# Reshaping a minibinder for a Leviviricetes coat protein

A phenylalanine lies on the face of a β-sheet in the target, a Leviviricetes coat protein, among small polar, greasy and charged neighbours. A 94-residue helical minibinder is modelled against this face. All structures and outcomes here come from computation, with no experiment behind them.

Target sequence: MLTDPQAVTISGTASSLPKLEQRADTSVYSNVADGVDLFVTQKVAKDGRRRTTASLQKSVIVTDPITGLKSRIPYSISTGTSYPVGIAATDVVALYTALNTALQASTNALLTKIINGER

Starting binder sequence: SMRFQRLLLKLKEAQFIVKFEADDDDQVRQALRDARDALRQMIDYMRNHSVDIDLKSELRHNSQDFIDQLGDDGLSPDAREVKRLLREAIRVAN

The two are predicted to dock like this:
Amino acid sequence: MLTDPQAVTISGTASSLPKLEQRADTSVYSNVADGVDLFVTQKVAKDGRRRTTASLQKSVIVTDPITGLKSRIPYSISTGTSYPVGIAATDVVALYTALNTALQASTNALLTKIINGER
Amino acid sequence: SMRFQRLLLKLKEAQFIVKFEADDDDQVRQALRDARDALRQMIDYMRNHSVDIDLKSELRHNSQDFIDQLGDDGLSPDAREVKRLLREAIRVAN
């Protein structure tokens, strides 16, 4: 059973995310006041593969540099796994860890370059 | 209000399902219908109640993102109706 509430810290600010909804494959954890949402899917596809996704969404206030008007605009990050039946969970976790280690090495160097549009 | 925020969350959940469970026709179909119902209720709510400008901004931006996600090709009847309602929600939230 997944922990309820979930908790995330974004730029030093902690948000508690109580579970607000459970569907067959999708769980919704949300702090409505903070505008922080975590969506989780856990499914077995028709071909027998298992697919999981976690998506964290938050809003940010953006000021139009020309008009000075403020807008609340959402942004998100998602991560997922796809794997066949019979693979060990530790192998899937190791692959996930390897990706994040590569993205975040040298103070998020690769991740930052990708976000900034480098190819 | 809390009711509008909950409806917005339901729209965001539906968009997530359509994006990440796209290979499950039954889940996508149900998510599109849930989005339709949430959009109808939010549009009606905005006609009858004042809504925080930040929440309207979030609805507009989420709605445009969902429109872009759905695209123009091969849309089911439910997807076409959701896209129409997303455009209406943007207009009403302005």
């Amino acid at each position: 059973m997944l922990t309820d509430p979930q908790a995330v810290t974004i730029s030093g600010t902690a948000s508690s995310l109580p579970k607000l909804e459970q569907r067959a494959d999708t769980s919704v954890y949300s702090n409505v006041a903070d505008g922080v949402d975590l969506f989780v899917t856990q499914k077995v596809a028709k071909d027998g593969r298992r697919r999981t996704t976690a998506s964290l969404q938050k809003s940010v206030i953006v000021t139009d540099p020309i008009t000075g008007l403020k807008s609340r605009i959402p942004y998100s990050i998602s991560t997922g796994t796809s794997y066949p039946v019979g693979i060990a969970a530790t192998d899937v976790v190791a692959l996930y860890t390897a990706l994040n280690t590569a993205l975040q090495a040298s103070t998020n160097a690769l991740l930052t370059k990708i976000i900034n549009g480098e190819r | 209000s809390m009711r509008f925020q909950r409806l917005l969350l339901k729209l965001k959940e539906a968009q997530f399902i359509v994006k990440f469970e796209a290979d499950d026709d039954d889940q996508v179909r149900q998510a599109l219908r849930d989005a339709r119902d949430a959009l109808r209720q939010m549009i009606d709510y905005m006609r009858n109640h004042s809504v925080d400008i930040d929440l309207k901004s979030e609805l507009r931006h989420n709605s445009q993102d969902f429109i872009d996600q759905l695209g123009d090709d091969g849309l089911s009847p439910d997807a076409r109706e959701v896209k129409r309602l997303l455009r209406e929600a943007i207009r009403v939230a302005n």

Each trial mutates the current lead, at first the starting binder, and is compared with it.

## Phe16 to Lys

The binder's Phe16, in its first helix, rests on the target's Thr26, Phe39, Val40, Thr41, Thr53 and Ser55. Does predicted binding go down with lysine there?

Yes, it goes down, and no reliable pose emerges. A flexible, charged chain probably covers this patch less well than a flat ring.

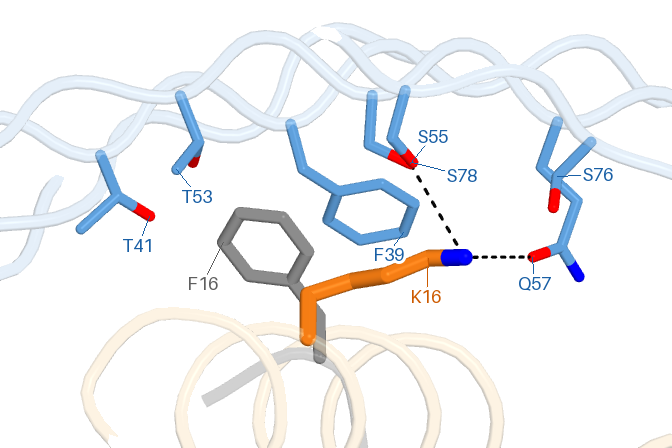
Binder Phe16 to Lys near target Phe39, Thr41, Thr53 and Ser55, with the old side chain gray, the new one orange and target residues blue. In every panel, a dashed line is a polar contact in that particular model; the discussion ignores those that don't recur across predictions.

## Phe16 to Glu

Glutamate replaces the same ring beside target Phe39. What is the predicted consequence?

Decline. The binder's placement becomes uncertain. With both charges faring poorly, the likely trouble is burying a charge of either sign.

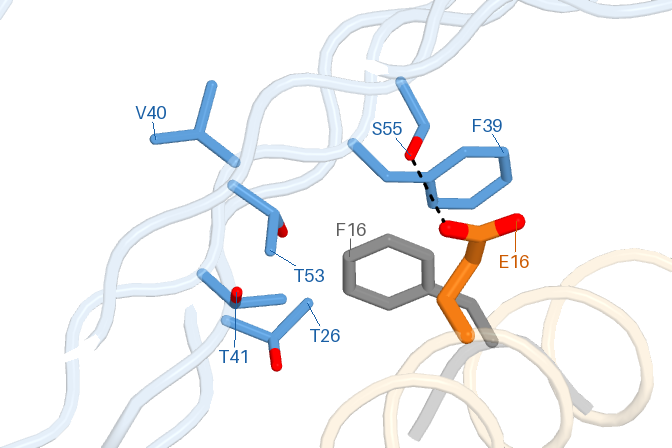
Binder Phe16 to Glu near target Thr26, Phe39 and Thr41.

## Phe16 to His

Histidine takes over Phe16's place on the sheet. Is predicted binding better, worse or the same?

About the same, so the lead stays. His16 lies against target Phe39 and hydrogen-bonds to Thr41, which may make up for its smaller ring.

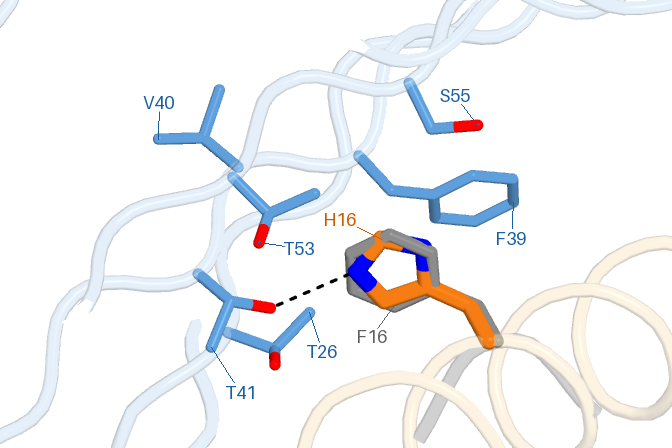
Binder Phe16 to His near target Phe39, Thr41 and Thr53.

## Leu9 to Trp, Glu13 to Gly and Asp54 to Tyr

In the binder's first helix, Leu9 touches target Val28, Ser30, Asp37 and Phe39, while Glu13 touches Val28 and Phe39 and pairs with Arg23. Binder Asp54, in the third helix, meets target Arg72. Is changing all three harmful or helpful?

Harmful, the model suggests, with no dependable pose. Tryptophan may crowd the sheet and glycine may loosen the helix, but the effects cannot be separated.

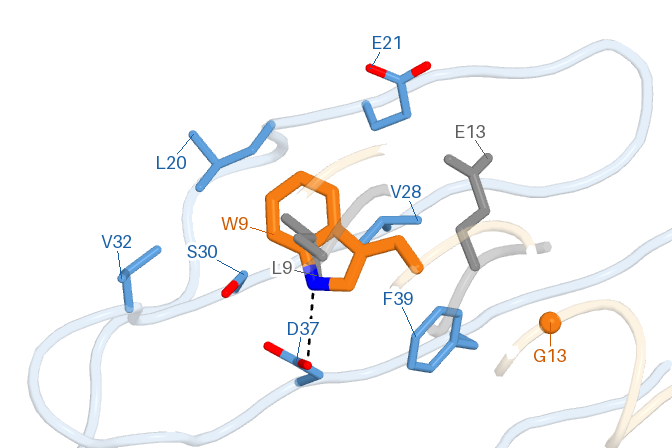
Binder Leu9 to Trp and Glu13 to Gly near target Glu21, Val28, Ser30 and Phe39.

## Leu9 to Ile, Phe16 to Tyr and Asp23 to Tyr

Binder Leu9 and Phe16 flank target Phe39, and the binder's loop residue Asp23 forms salt bridges with target Lys43 and Arg51. Would you keep this variant or drop it?

Drop it; predicted binding suffers and the pose is unresolved. Lost salt bridges, altered branching or the added hydroxyl at position 16 could each contribute.

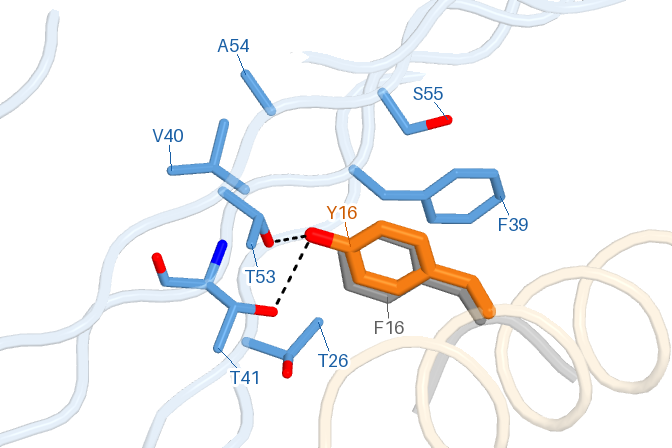
Binder Phe16 to Tyr near target Phe39, Thr41 and Thr53.

## Leu9 to Tyr

Only binder Leu9 changes now, over target Val28, Ser30, Asp37 and Phe39. Is the predicted effect on affinity positive, negative or null?

Negative, with no trustworthy pose. The space seems to suit leucine's shape better than a long, rigid ring.

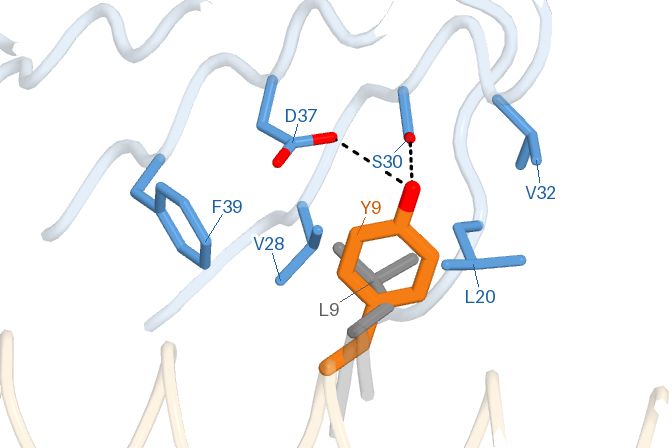
Binder Leu9 to Tyr near target Val28, Ser30, Asp37 and Phe39.

## Glu21 to Tyr

The binder's Glu21, in the loop after its first helix, hydrogen-bonds to target Thr26, touches Thr41 and Lys43, and sits near the like charge of Asp25. Does tyrosine lower predicted binding?

Yes, and the model cannot place the binder convincingly. The ring may be too bulky for this polar corner.

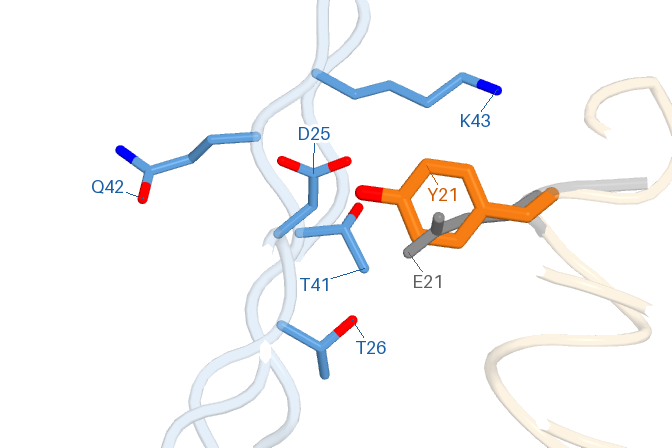
Binder Glu21 to Tyr near target Asp25, Thr26, Thr41 and Lys43.

## Phe16 to Gly

Glycine removes the binder side chain that spans target Thr26, Phe39 and Thr53. What verdict describes the predicted result?

Decline. No clear pose remains, probably because the patch is left uncovered and the helix is more flexible.

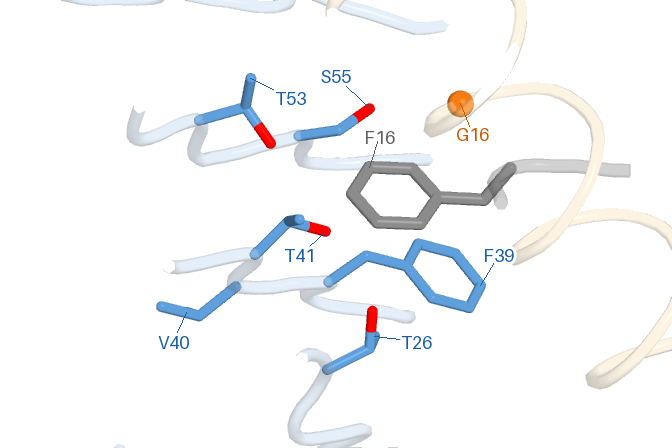
Binder Phe16 to Gly near target Thr26, Phe39 and Thr53.

## Asp54 to Leu

Binder Asp54 lies against target Arg72 without a salt bridge. With leucine, is predicted binding better, worse or the same?

Better, and this becomes the current lead. Leu54 nestles against target Ile61, Lys70 and Ser71. Covering the isoleucine and the lysine's carbon chain apparently outweighs the packing that binder Glu13 and Ser57 lose against target arginines.

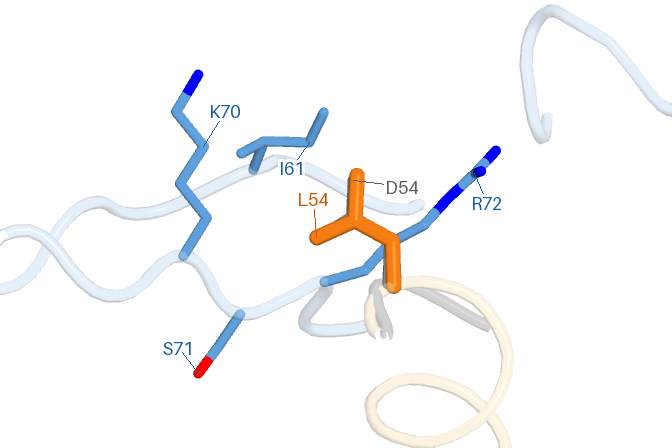
Binder Asp54 to Leu near target Ile61, Lys70, Ser71 and Arg72.

## Val92 to Glu

Binder Val92, in the fourth helix, has no lasting contact with the target. Is glutamate harmful or helpful?

Neither, by the prediction, and the lead is unchanged. Glu92 also stays clear of the interface.

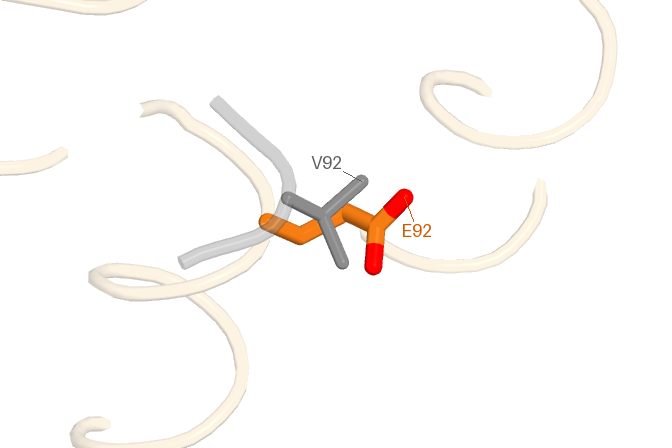
Binder Val92 to Glu, with no target residue close enough to draw.

## Phe16 to Asp

In the current lead, Phe16 still covers target Phe39 and its neighbours. Would you keep an aspartate there or drop it?

Drop it; predicted binding suffers badly, with no credible pose. Short and charged, aspartate probably loses the ring's packing and is costly to bury.

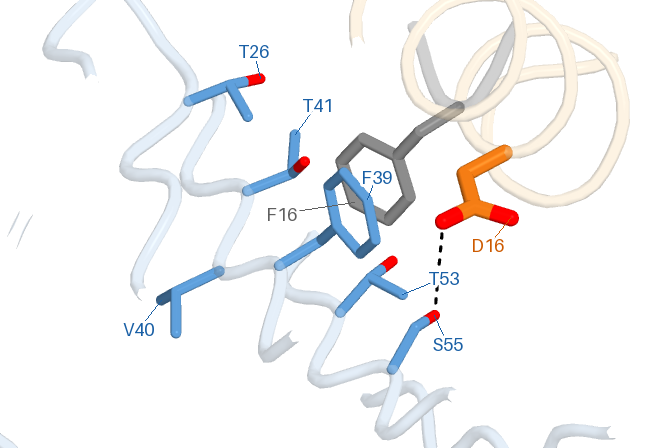
Binder Phe16 to Asp near target Phe39, Thr41 and Ser55.

## Phe20 to His

Binder Phe20, at the end of the first helix, leans on target Thr53. Is histidine's predicted effect positive, negative or null?

Essentially null, so it is not carried forward. His20 keeps that contact, suggesting either ring will do, although binder Asp24 loses its salt bridge to target Lys43.

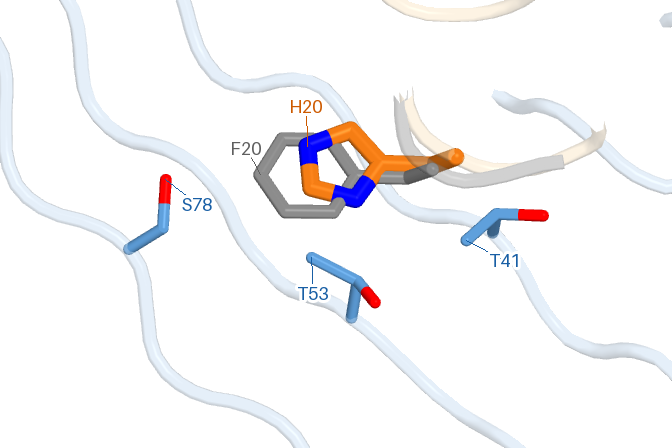
Binder Phe20 to His near target Thr41, Thr53 and Ser78.

## Glu21 to Gln

Binder Glu21 now hydrogen-bonds to target Thr41, still close to Asp25. Does predicted binding fall with glutamine?

No, it stays about level, and the lead stands. Gln21 keeps the hydrogen bond and touches target Lys43, so a charge seems unnecessary here.

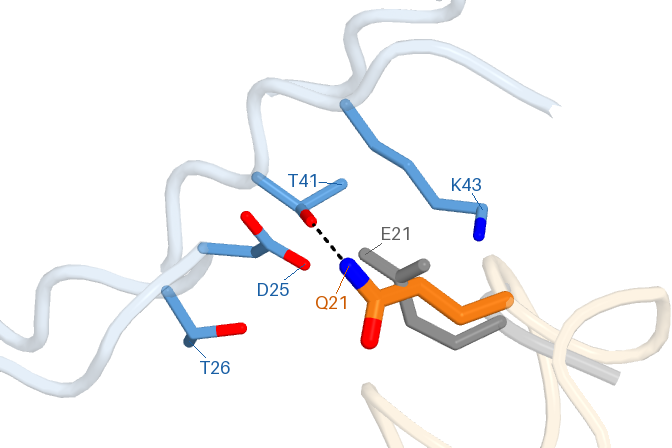
Binder Glu21 to Gln near target Asp25, Thr41 and Lys43.

## Glu21 to Gln, Arg33 to Asn and Ser57 to Thr

Binder Glu21 bonds to target Thr41, while Arg33, in the second helix, makes no regular contact. Binder Ser57, in the third, touches target Ser71 and hydrogen-bonds to the backbone of Arg72. What is predicted when all three change?

Improvement. All three enter the current lead. Thr57 keeps serine's contacts, Asn33 stays off the target, and Gln21 only grazes it. Glutamine alone changed little, so the others or the combination probably matter, but the contacts do not explain the gain.

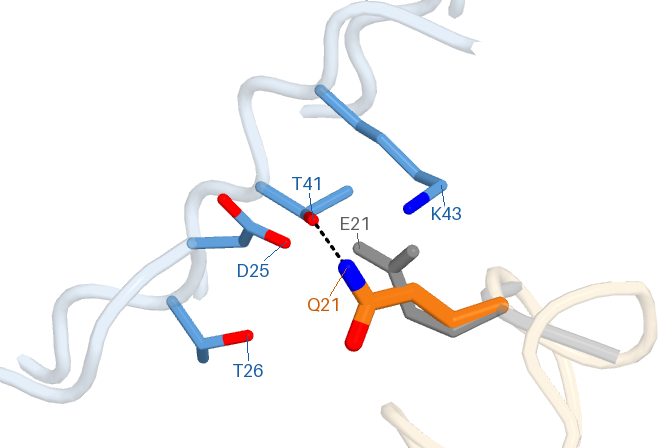
Binder Glu21 to Gln near target Asp25, Thr26 and Thr41.

## Arg6 to Leu, Phe16 to Ile and Asp24 to Ala

Binder Arg6 brushes target Leu20 and Val32, Phe16 covers the patch beside Phe39, and the loop's Asp24 pairs with target Lys43. Is the variant predicted to be better, worse or the same?

Much worse. Leu6 has no stable contact, Ile16 reaches only target Ser55, and Ala24 meets Arg51. Other first-helix contacts shift too. Losing the ring is a plausible cause, though this trial does not isolate it.

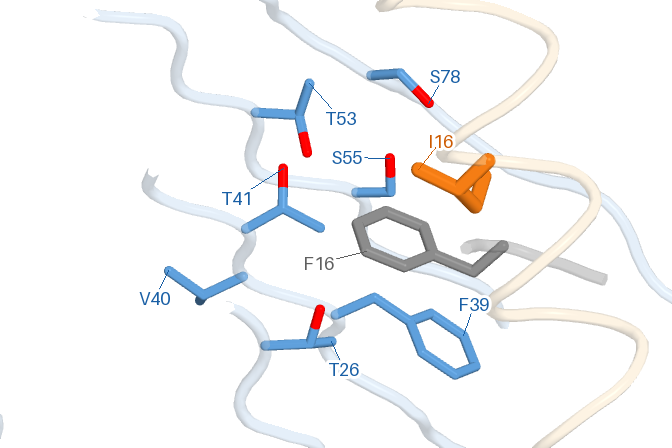
Binder Phe16 to Ile near target Phe39, Thr53 and Ser55.

## Thr57 to Leu

Binder Thr57 sits against target Ser71 and bonds to the Arg72 backbone. Is leucine harmful or helpful?

Very harmful, according to the model, which finds no reliable pose. Serine and threonine both offer a hydroxyl on a small side chain; leucine lacks it and may crowd the strand.

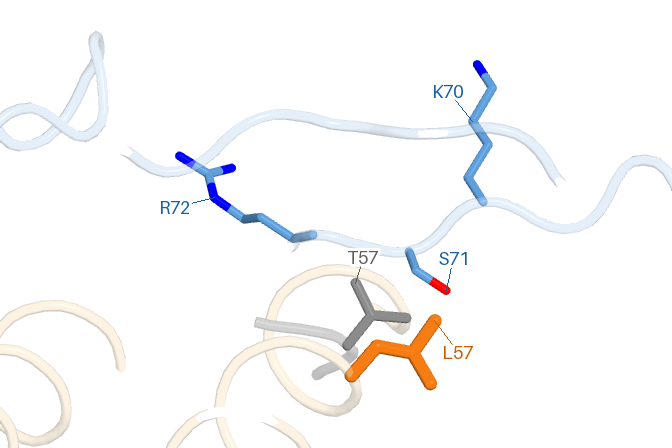
Binder Thr57 to Leu near target Lys70, Ser71 and Arg72.

## Glu13 to Leu

Binder Glu13 pairs with target Arg23 and touches Val28 and Phe39, but lies near the target's negative Glu21. Would you keep leucine here or drop it?

Keep it; predicted binding improves, making this the current lead. Leu13 contacts target Glu21, Arg23, Thr26, Val28 and Phe39, and binder Arg6 gains a salt bridge to target Glu21. Less repulsion and greasier packing probably repay the lost contacts, including the bridges to target Arg23 and Arg51.

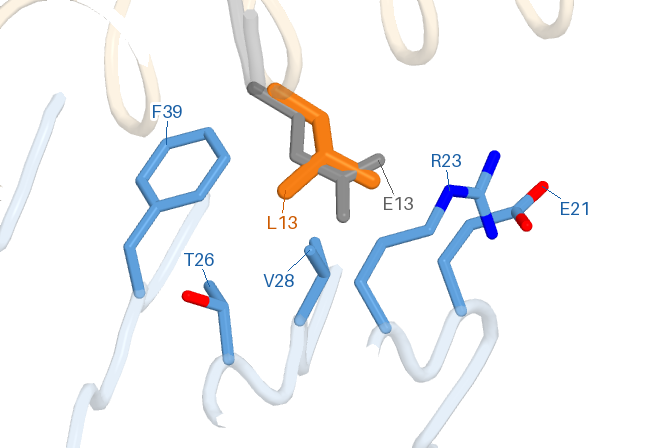
Binder Glu13 to Leu near target Glu21, Arg23, Val28 and Phe39.

## Leu55 to Asp

Binder Leu55, in the third helix, makes no consistent target contact. Is aspartate's predicted effect positive, negative or null?

Positive, and it joins the current lead. Asp55 forms a salt bridge with target Arg72, the likely source of the gain, even as binder Asp24 loses its bridge to Lys43.

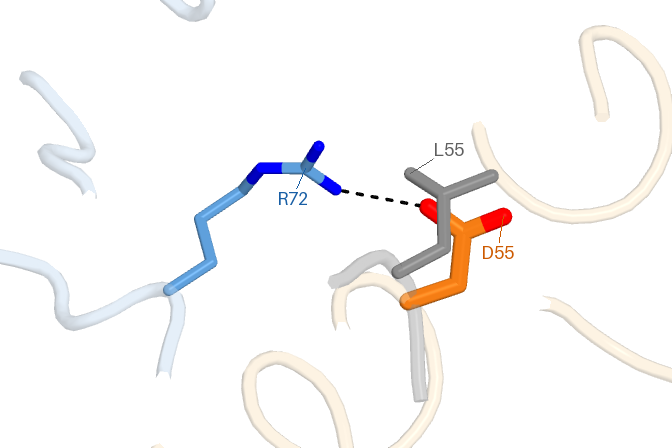
Binder Leu55 to Asp near target Arg72.

## Ile17 to Pro

Binder Ile17, in the first helix, rests on target Arg23 and Thr26. Does proline reduce predicted binding?

Yes, sharply, so it is discarded. Pro17 hardly reaches target Arg23, and contacts rearrange as far away as binder Met2. Lacking a backbone hydrogen-bond donor, proline probably distorts the helix.

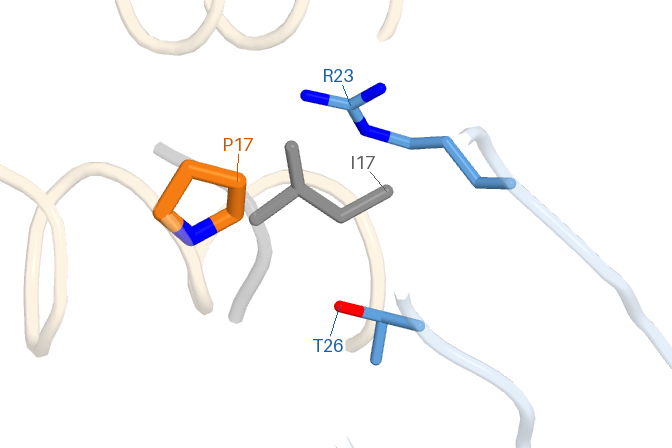
Binder Ile17 to Pro near target Arg23 and Thr26.

## What does this target want from a binder?

The best design carries Glu13 to Leu, Glu21 to Gln, Arg33 to Asn, Asp54 to Leu, Leu55 to Asp and Ser57 to Thr. It is predicted to bind far better than the start, with a confidently modelled interface.

Final binder sequence: SMRFQRLLLKLKLAQFIVKFQADDDDQVRQALNDARDALRQMIDYMRNHSVDILDKTELRHNSQDFIDQLGDDGLSPDAREVKRLLREAIRVAN

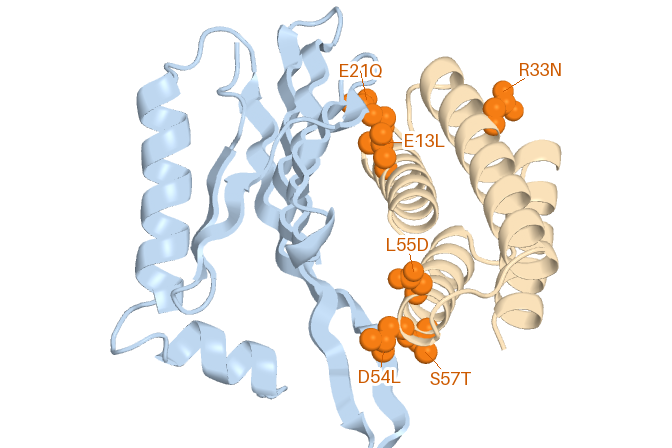
The final complex, with the target pale blue, the binder pale orange and side chains that differ from the start as orange spheres.

The predictions favor an unbroken first helix across the sheet around target Phe39, with leucines at binder positions 9 and 13 and a flat, uncharged ring at 16, either phenylalanine or histidine. Position 20 accepts either ring too, and 21 accepts glutamate or glutamine.

On the binder's third helix, they favor leucine at 54 against target Ile61 and Lys70, aspartate at 55 facing target Arg72, and a small hydroxyl-bearing residue at 57 for that arginine's backbone.

In the binder, they argue against a charge or glycine at 16, tyrosine at 9 or 21, proline at 17 and leucine at 57.